# Editing a minibinder against lysozyme

The target is lysozyme: MIYVSSNEEINYSPKNYVEEVVTNIGMLLKVCKEEQPLNRDFSFDSDLIDKNINVVENRITSQLLEMFRKYEPRAILKTTEIKMTDKHNNDFDIELGIEVINIE

The starting design is a helical minibinder of 85 residues: SKKRAEAYNKLSPRQRRIFLLAAHVGNPELLKKIKEGKIGEAFDVAAKNPKEIWEKLKEKLKTDPNLKEGVKNLTEEEFEKVFKQ

The two are predicted to dock like this:
């Protein structure tokens, strides 16, 4: 299983089949993350954080499944995980577990 | 629009990277079509005013060295060609 994180730099110079897939998945992941509403207020109820994480995770998973099918069908989405990195700033990272297949 | 969706599958790996990159810097309509998986409509949105999207991409290229290296020597002509297939 290959892991792709939203906090990783994208390798824009892929050298092989697997790296091309990982590059495309990284770009799709950034598109999905950039659309998520970020609350810029720093006052945050911890119970609301847990509920918000579940909502965001479900939306991202649904979007990524459709985007994989359309833009990078060589990747199978196996896992999606949201990690809060700074609760005061509503910062979070997304980590995907994928498998790369040959469909040609 | 079906013809446009097939055009994405004919793009080279570099051209596909350029197409997906436009989603990062394009207008809200383009981002929406990319997110919804509406490839043909995304091509149509980008083809209406590719220079506007290109100008935003140029600004990103100035500020992101990893991006600049990855699409080294990208020209406006090459960019527009991706969307006028």
């Amino acid at each position: 299983m290959i892991y792709v994180s939203s906090n990783e730099e994208i390798n824009y110079s892929p050298k092989n089949y697997v790296e091309e897939v990982v590059t495309n998945i990284g770009m799709l992941l950034k598109v999905c993350k950039e659309e998520q509403p970020l609350n810029r207020d720093f006052s945050f109820d911890s119970d609301l954080i847990d509920k918000n994480i579940n909502v965001v995770e479900n939306r991202i998973t649904s979007q990524l499944l459709e985007m994989f099918r359309k833009y990078e069908p060589r990747a199978i989405l196996k896992t999606t995980e949201i990690k809060m990195t700074d609760k005061h700033n509503n910062d979070f990272d997304i980590e995907l577990g994928i498998e790369v297949i040959n469909i040609e | 629009s079906k013809k446009r969706a097939e055009a994405y599958n004919k793009l080279s790996p570099r051209q596909r990277r350029i197409f997906l990159l436009a989603a990062h810097v394009g207008n809200p309509e383009l981002l929406k079509k990319i997110k919804e998986g509406k490839i043909g409509e995304a091509f149509d949105v980008a083809a209406k005013n590719p220079k506007e999207i290109w100008e935003k991409l140029k600004e990103k290229l100035k500020t992101d060295p990893n991006l600049k290296e990855g699409v080294k020597n990208l020209t406006e002509e090459e960019f527009e060609k991706v969307f006028k297939q």

The site is mostly helical. The target offers nonpolar surface at Met27, Val31 and Tyr71, charged side chains such as Lys30, Glu35 and Lys70, and a loop carrying Glu9, Tyr12 and Pro14.

Each round edits the best design so far, called the baseline. However believable they look, all structures and binding effects here are computed rather than measured.

## Round 1: Y8M

What happens when methionine replaces Tyr8 in the binder's first helix? Predicted binding is reduced. The tyrosine rests against target Tyr71 and hydrogen-bonds to its backbone. Methionine has neither ring nor hydroxyl, and the variant cannot be placed reliably.

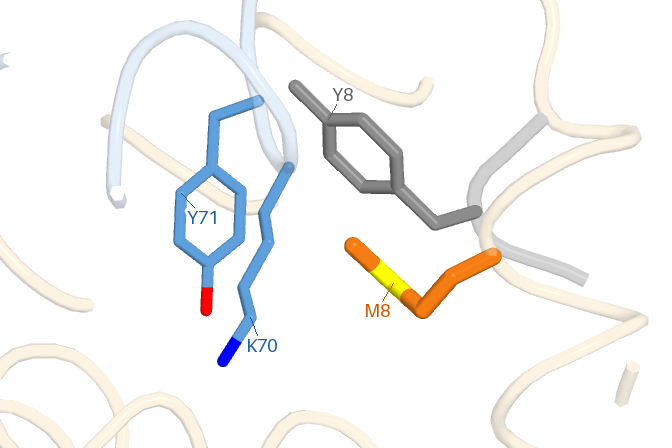
Y8M near target Lys70 and Tyr71, with the old side chain gray, the new one orange and target residues blue. Here and below, any dashes link polar atoms that lie close in one sampled model; the description keeps to bonds found in a majority of the models.

## Round 2: L21V

How does valine fare at binder position 21, in helix 2? It comes out behind in the prediction. Leu21 only grazes target Met27, and a shorter side chain may fall out of reach, though the variant's position is uncertain.

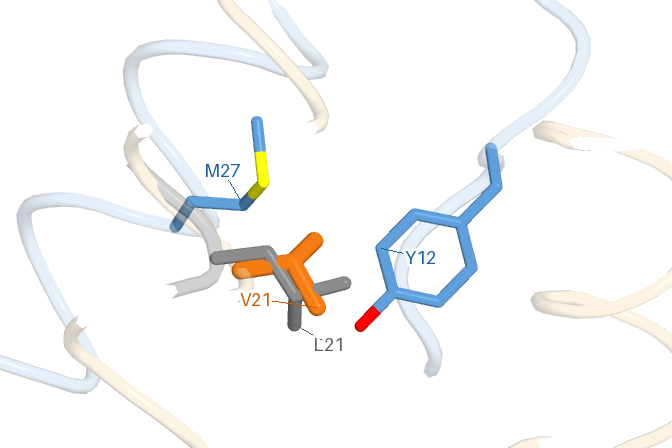
L21V beside target Tyr12 and Met27.

## Round 3: Y8L/G70D

What about leucine at binder position 8, with aspartate at 70 in helix 5? The pair is predicted to diminish binding, and no dependable complex emerges. Leucine cannot reproduce the tyrosine's hydrogen bond, while aspartate adds bulk and charge where glycine skims target Tyr12 and Ser13. Either could be responsible.

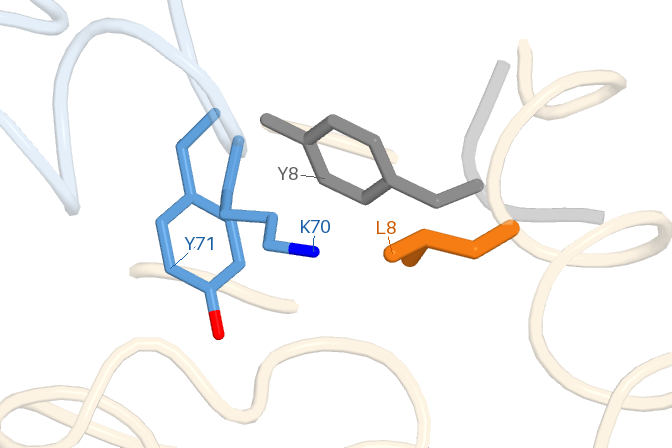
Y8L overlaid on the baseline pose, near target Lys70 and Tyr71.

## Round 4: K35G

What if the binder's Lys35, in helix 3, becomes glycine? Predicted binding is reduced, with the docking left unclear. Lysine forms a salt bridge with target Glu35; glycine cannot, and may also loosen the helix.

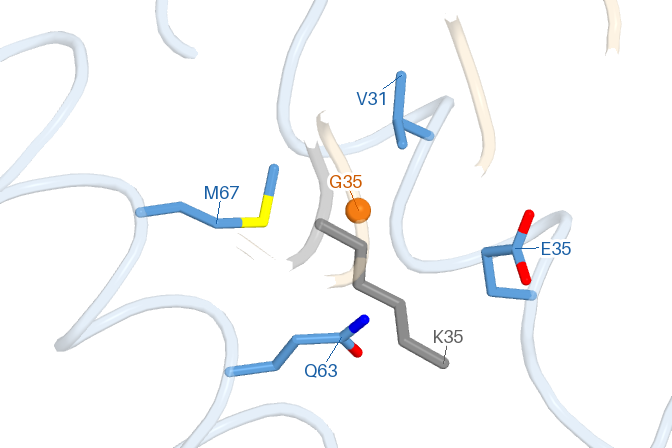
K35G with target Val31, Glu35, Gln63 and Met67.

## Round 5: L67R

Does arginine suit binder position 67, in helix 5? The variant comes out behind in the prediction and has no trustworthy placement. Leu67 lies against target Tyr12, whose ring may prefer a nonpolar partner here.

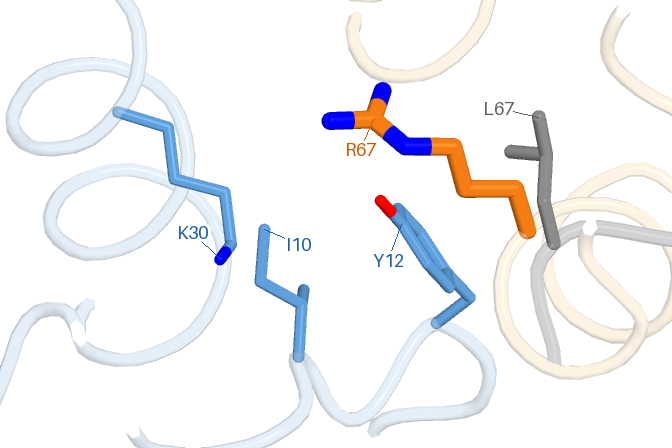
L67R overlaid on the baseline pose, near target Ile10, Tyr12 and Lys30.

## Round 6: Y8F

How does phenylalanine compare with the binder's Tyr8? Predicted binding is reduced, and the complex is poorly defined. Only the hydroxyl is removed, which suggests that its hydrogen bond to the backbone of target Tyr71 matters.

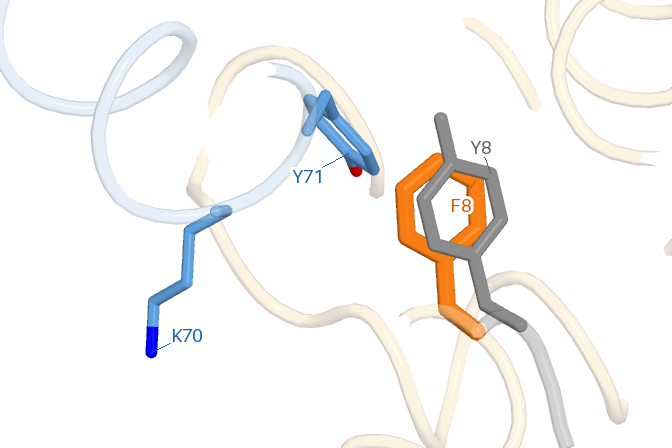
Y8F beside target Lys70 and Tyr71.

## Round 7: H24I

What does isoleucine do in place of the binder's His24, in helix 2? It is predicted to boost binding. Histidine leans on target Lys30, whereas isoleucine also reaches Met27 and Val31, probably a better match for this greasy patch.

Nearby, binder Leu21 settles against target Tyr12 and Met27, binder Leu20 trades target Asn24 for Leu28, and binder Phe19 leaves target Tyr71. H24I joins the baseline.

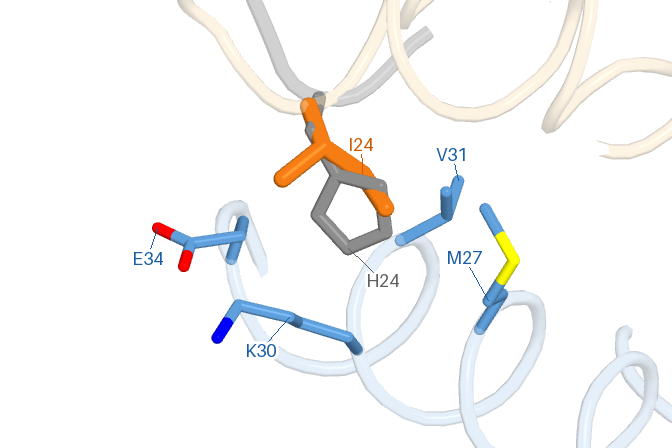
H24I among target Met27, Lys30, Val31 and Glu34.

## Round 8: R17L

What if the binder's Arg17, also in helix 2, becomes leucine? Predicted binding is essentially unchanged. Arginine touches target Pro14 and Met27, and leucine touches Tyr12 and Met27, so the positive charge seems dispensable. Binder Leu21 loses target Tyr12, however, and binder Ile24 loses target Met27. The baseline keeps arginine.

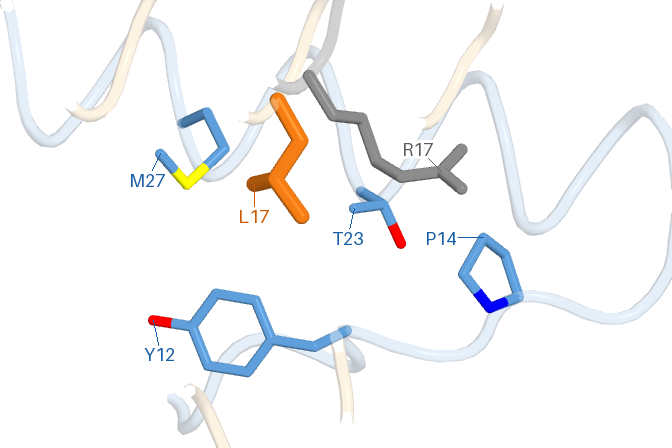
R17L with target Tyr12, Pro14, Thr23 and Met27.

## Round 9: R17E

And glutamate at the same position? Predicted binding is sharply reduced, with no convincing arrangement of the two proteins. Since leucine is tolerated, the likely problem is a carboxylate beside the target's nonpolar Pro14 and Met27.

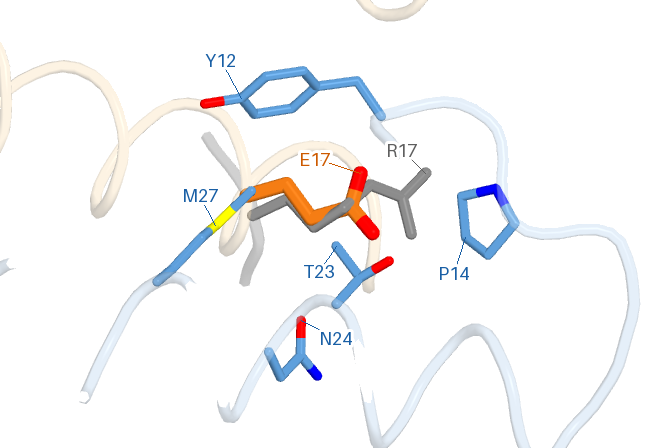
R17E with target Tyr12, Pro14, Thr23, Asn24 and Met27.

## Round 10: L31K/P50A

How does the binder fare with lysine at 31, in helix 3, and alanine at 50, in helix 4? It comes out far ahead in the prediction, and both edits are carried forward.

Lys31 keeps leucine's contact with target Val31 but not with Glu35, and binder Lys35 loses target Gln63. Position 50 has no lasting target contact before or after. These contacts do not explain the gain. Lysine may suit the acidic neighborhood, or removing proline may steady the helix, but neither edit is tested alone.

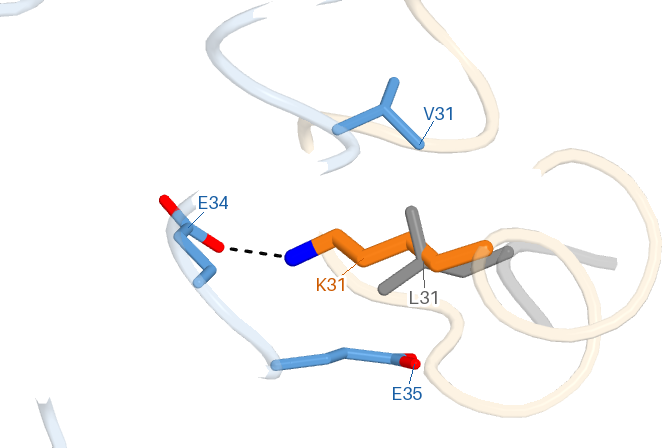
L31K near target Val31, Glu34 and Glu35.

## Round 11: R16K/P28K/K35N/L61A

What comes of editing binder helices 2, 3 and 4 together? Predicted binding is improved, and all four edits enter the baseline.

By now Lys35 lies against target Val31 and Cys32. Its replacement, asparagine, hydrogen-bonds to the backbone of target Val31, nestles against Val31, Glu35 and Met67, and bonds through its own backbone to target Gln63. R16K removes a possible repulsion from target Arg74, binder Lys28 brushes target Glu35 where proline had no steady contact, and position 61 stays off the interface.

Elsewhere, binder Tyr8 recovers its hydrogen bond to target Tyr71, which had lapsed, and binder Leu20 and Asn66 pick up target Asn24 and Tyr12, respectively. The credit belongs to the whole set.

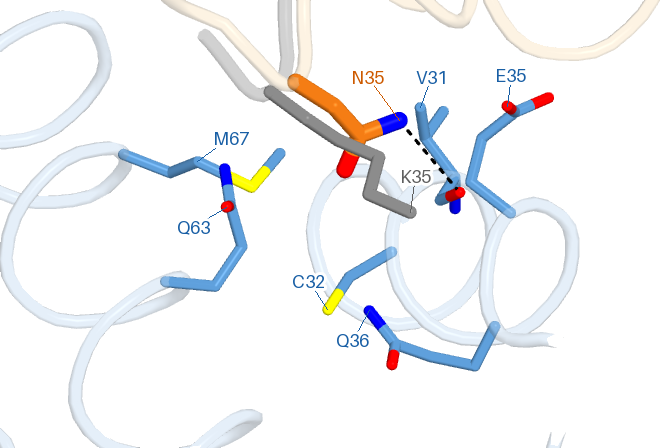
K35N among target Val31, Cys32, Glu35, Gln63 and Met67.

## Round 12: I34L/N35G

What if these neighbors in binder helix 3 become leucine and glycine? The pair is predicted to diminish binding greatly. Leu34 preserves isoleucine's contacts with target Val31 and Tyr71. Gly35 keeps only the backbone bond to target Gln63, and binder Asn66 loses its hydrogen bond to target Ile10. Suspicion falls on glycine, as in round 4, though leucine may contribute.

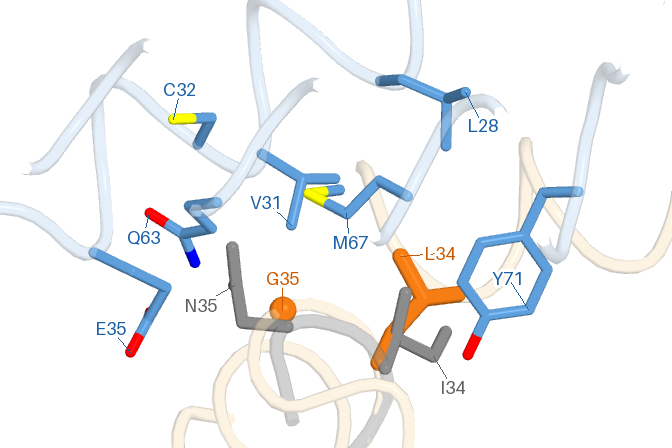
I34L/N35G with target Val31, Glu35, Gln63, Met67 and Tyr71.

## Round 13: N9G/L20Q/I24P/K28R

How do these edits across the binder's first three helices play out? The variant comes out far behind in the prediction, its placement unresolved. Binder Asn9 and Lys28 make only glancing contacts, but Leu20 and Ile24 together cover target Asn24, Met27, Leu28 and Lys30. Polar glutamine and helix-breaking proline plausibly disrupt that face, although no edit is isolated.

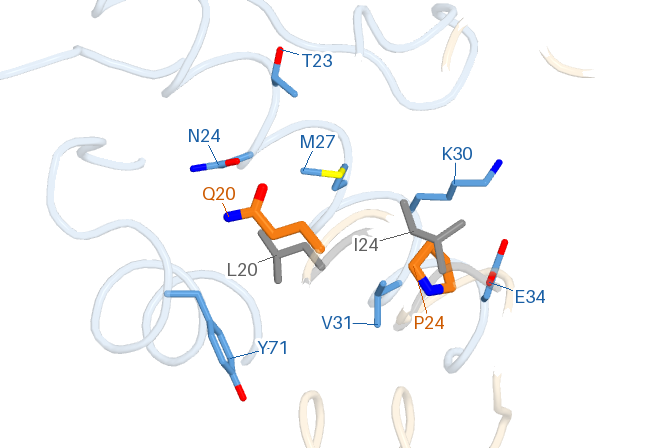
L20Q/I24P overlaid on the baseline pose, near target Asn24, Met27, Lys30, Val31 and Tyr71.

## Round 14: I53L

What is the effect of leucine at binder position 53, in helix 4? Predicted binding is about the same. Neither side chain makes sustained contact with the target, and the baseline retains isoleucine.

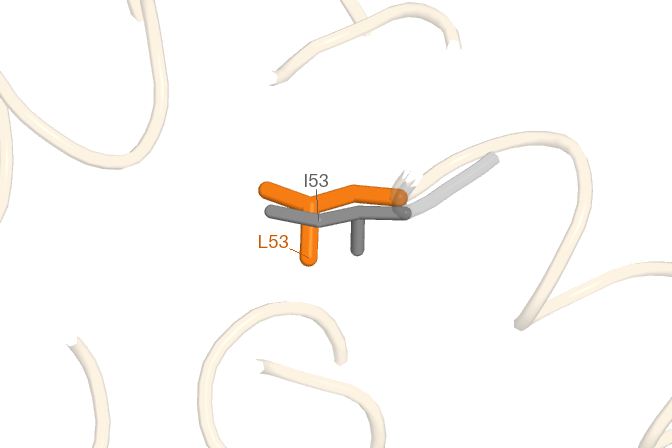
I53L, with no target residue near enough to draw.

## Round 15: L21T/L67T

What happens when threonine replaces both of these binder leucines? Predicted binding is reduced. Thr21 still touches target Tyr12 and adds a hydrogen bond to it, but loses Met27, while Thr67 scarcely reaches Tyr12.

Hydrogen bonds from binder Tyr8 to target Tyr71 and from binder Asn66 to target Glu9 also vanish. New contacts, including binder Asn9 bonding to the backbone of target Lys70, apparently cannot make up for these losses and the thinner nonpolar cover.

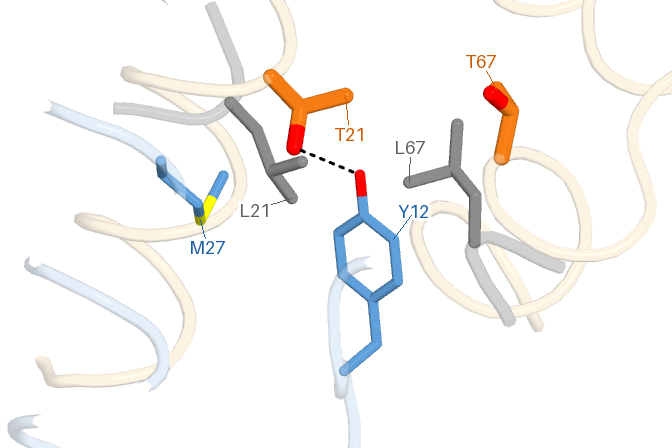
L21T/L67T beside target Tyr12 and Met27.

## Round 16: Y8I/P13V/I34S/G70Y

What about edits spread over binder helices 1, 2, 3 and 5? Predicted binding is greatly reduced, and no reliable geometry emerges. Binder Tyr8 and Ile34 both hold target Tyr71, so replacing them may undo that grip. Binder Pro13 and Gly70 sit lightly by target Glu20 and the Tyr12 loop, respectively, and their edits could matter too.

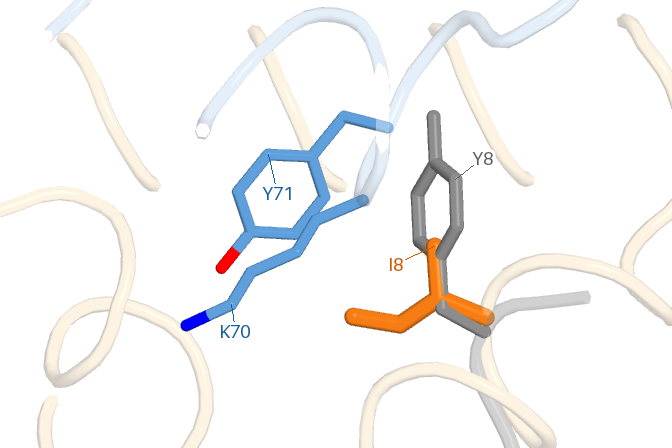
Y8I near target Lys70 and Tyr71.

## Round 17: L20K

Does lysine suit binder position 20, in helix 2? It is predicted to diminish binding. Lysine keeps leucine's contacts with target Asn24, Met27 and Leu28, and adds contact and a hydrogen bond with Tyr71. Binder Phe19 also meets target Tyr71, while binder Asn35 loses its bond to target Gln63. The cost of partly burying a charge may outweigh the additions.

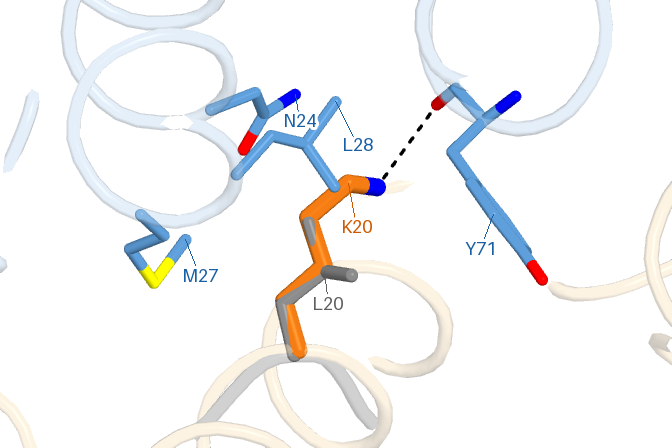
L20K among target Asn24, Met27, Leu28 and Tyr71.

## The design with R16K/H24I/P28K/L31K/K35N/P50A/L61A

The best design combines rounds 7, 10 and 11. It comes out far ahead of the start in the prediction, with a confidently modelled interface.

Its sequence is: SKKRAEAYNKLSPRQKRIFLLAAIVGNKELKKKINEGKIGEAFDVAAKNAKEIWEKLKEKAKTDPNLKEGVKNLTEEEFEKVFKQ

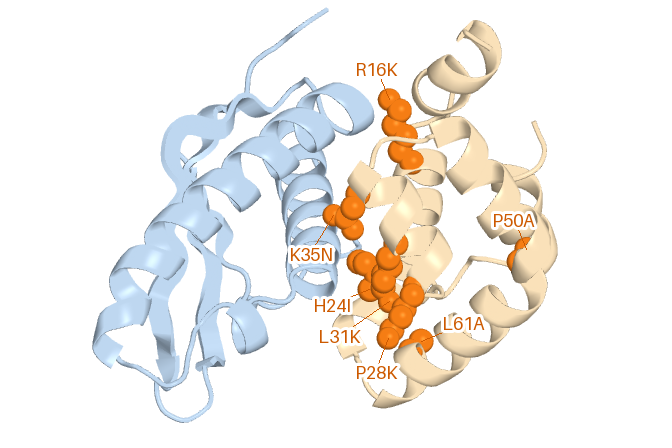
The final complex, with the target pale blue, the binder pale orange and side chains that differ from the start as orange spheres.

## What this target wants

The predictions favor a nonpolar face on binder helix 2, with Leu20, Leu21 and Ile24 around target Met27, and either arginine or leucine at 17. They also favor tyrosine at binder position 8, hydroxyl included, which joins Ile34 and the untested Ile39 around target Tyr71.

In the best model, binder Asn35 hydrogen-bonds to the backbone of target Val31, and binder Lys31 forms a salt bridge with target Glu34, though both arrive alongside other edits. At the target's loop, the binder supplies nonpolar Leu67 to cover Tyr12, and polar Asn66 to bond with Glu9 and Ile10.

On the binder, the predictions disfavor glutamate at 17, lysine at 20, arginine at 67, smaller side chains at 21, glycine at 35 and every tested replacement of Tyr8. An extra hydrogen bond seems a poor trade when it brings charge or polarity into the nonpolar center of the interface.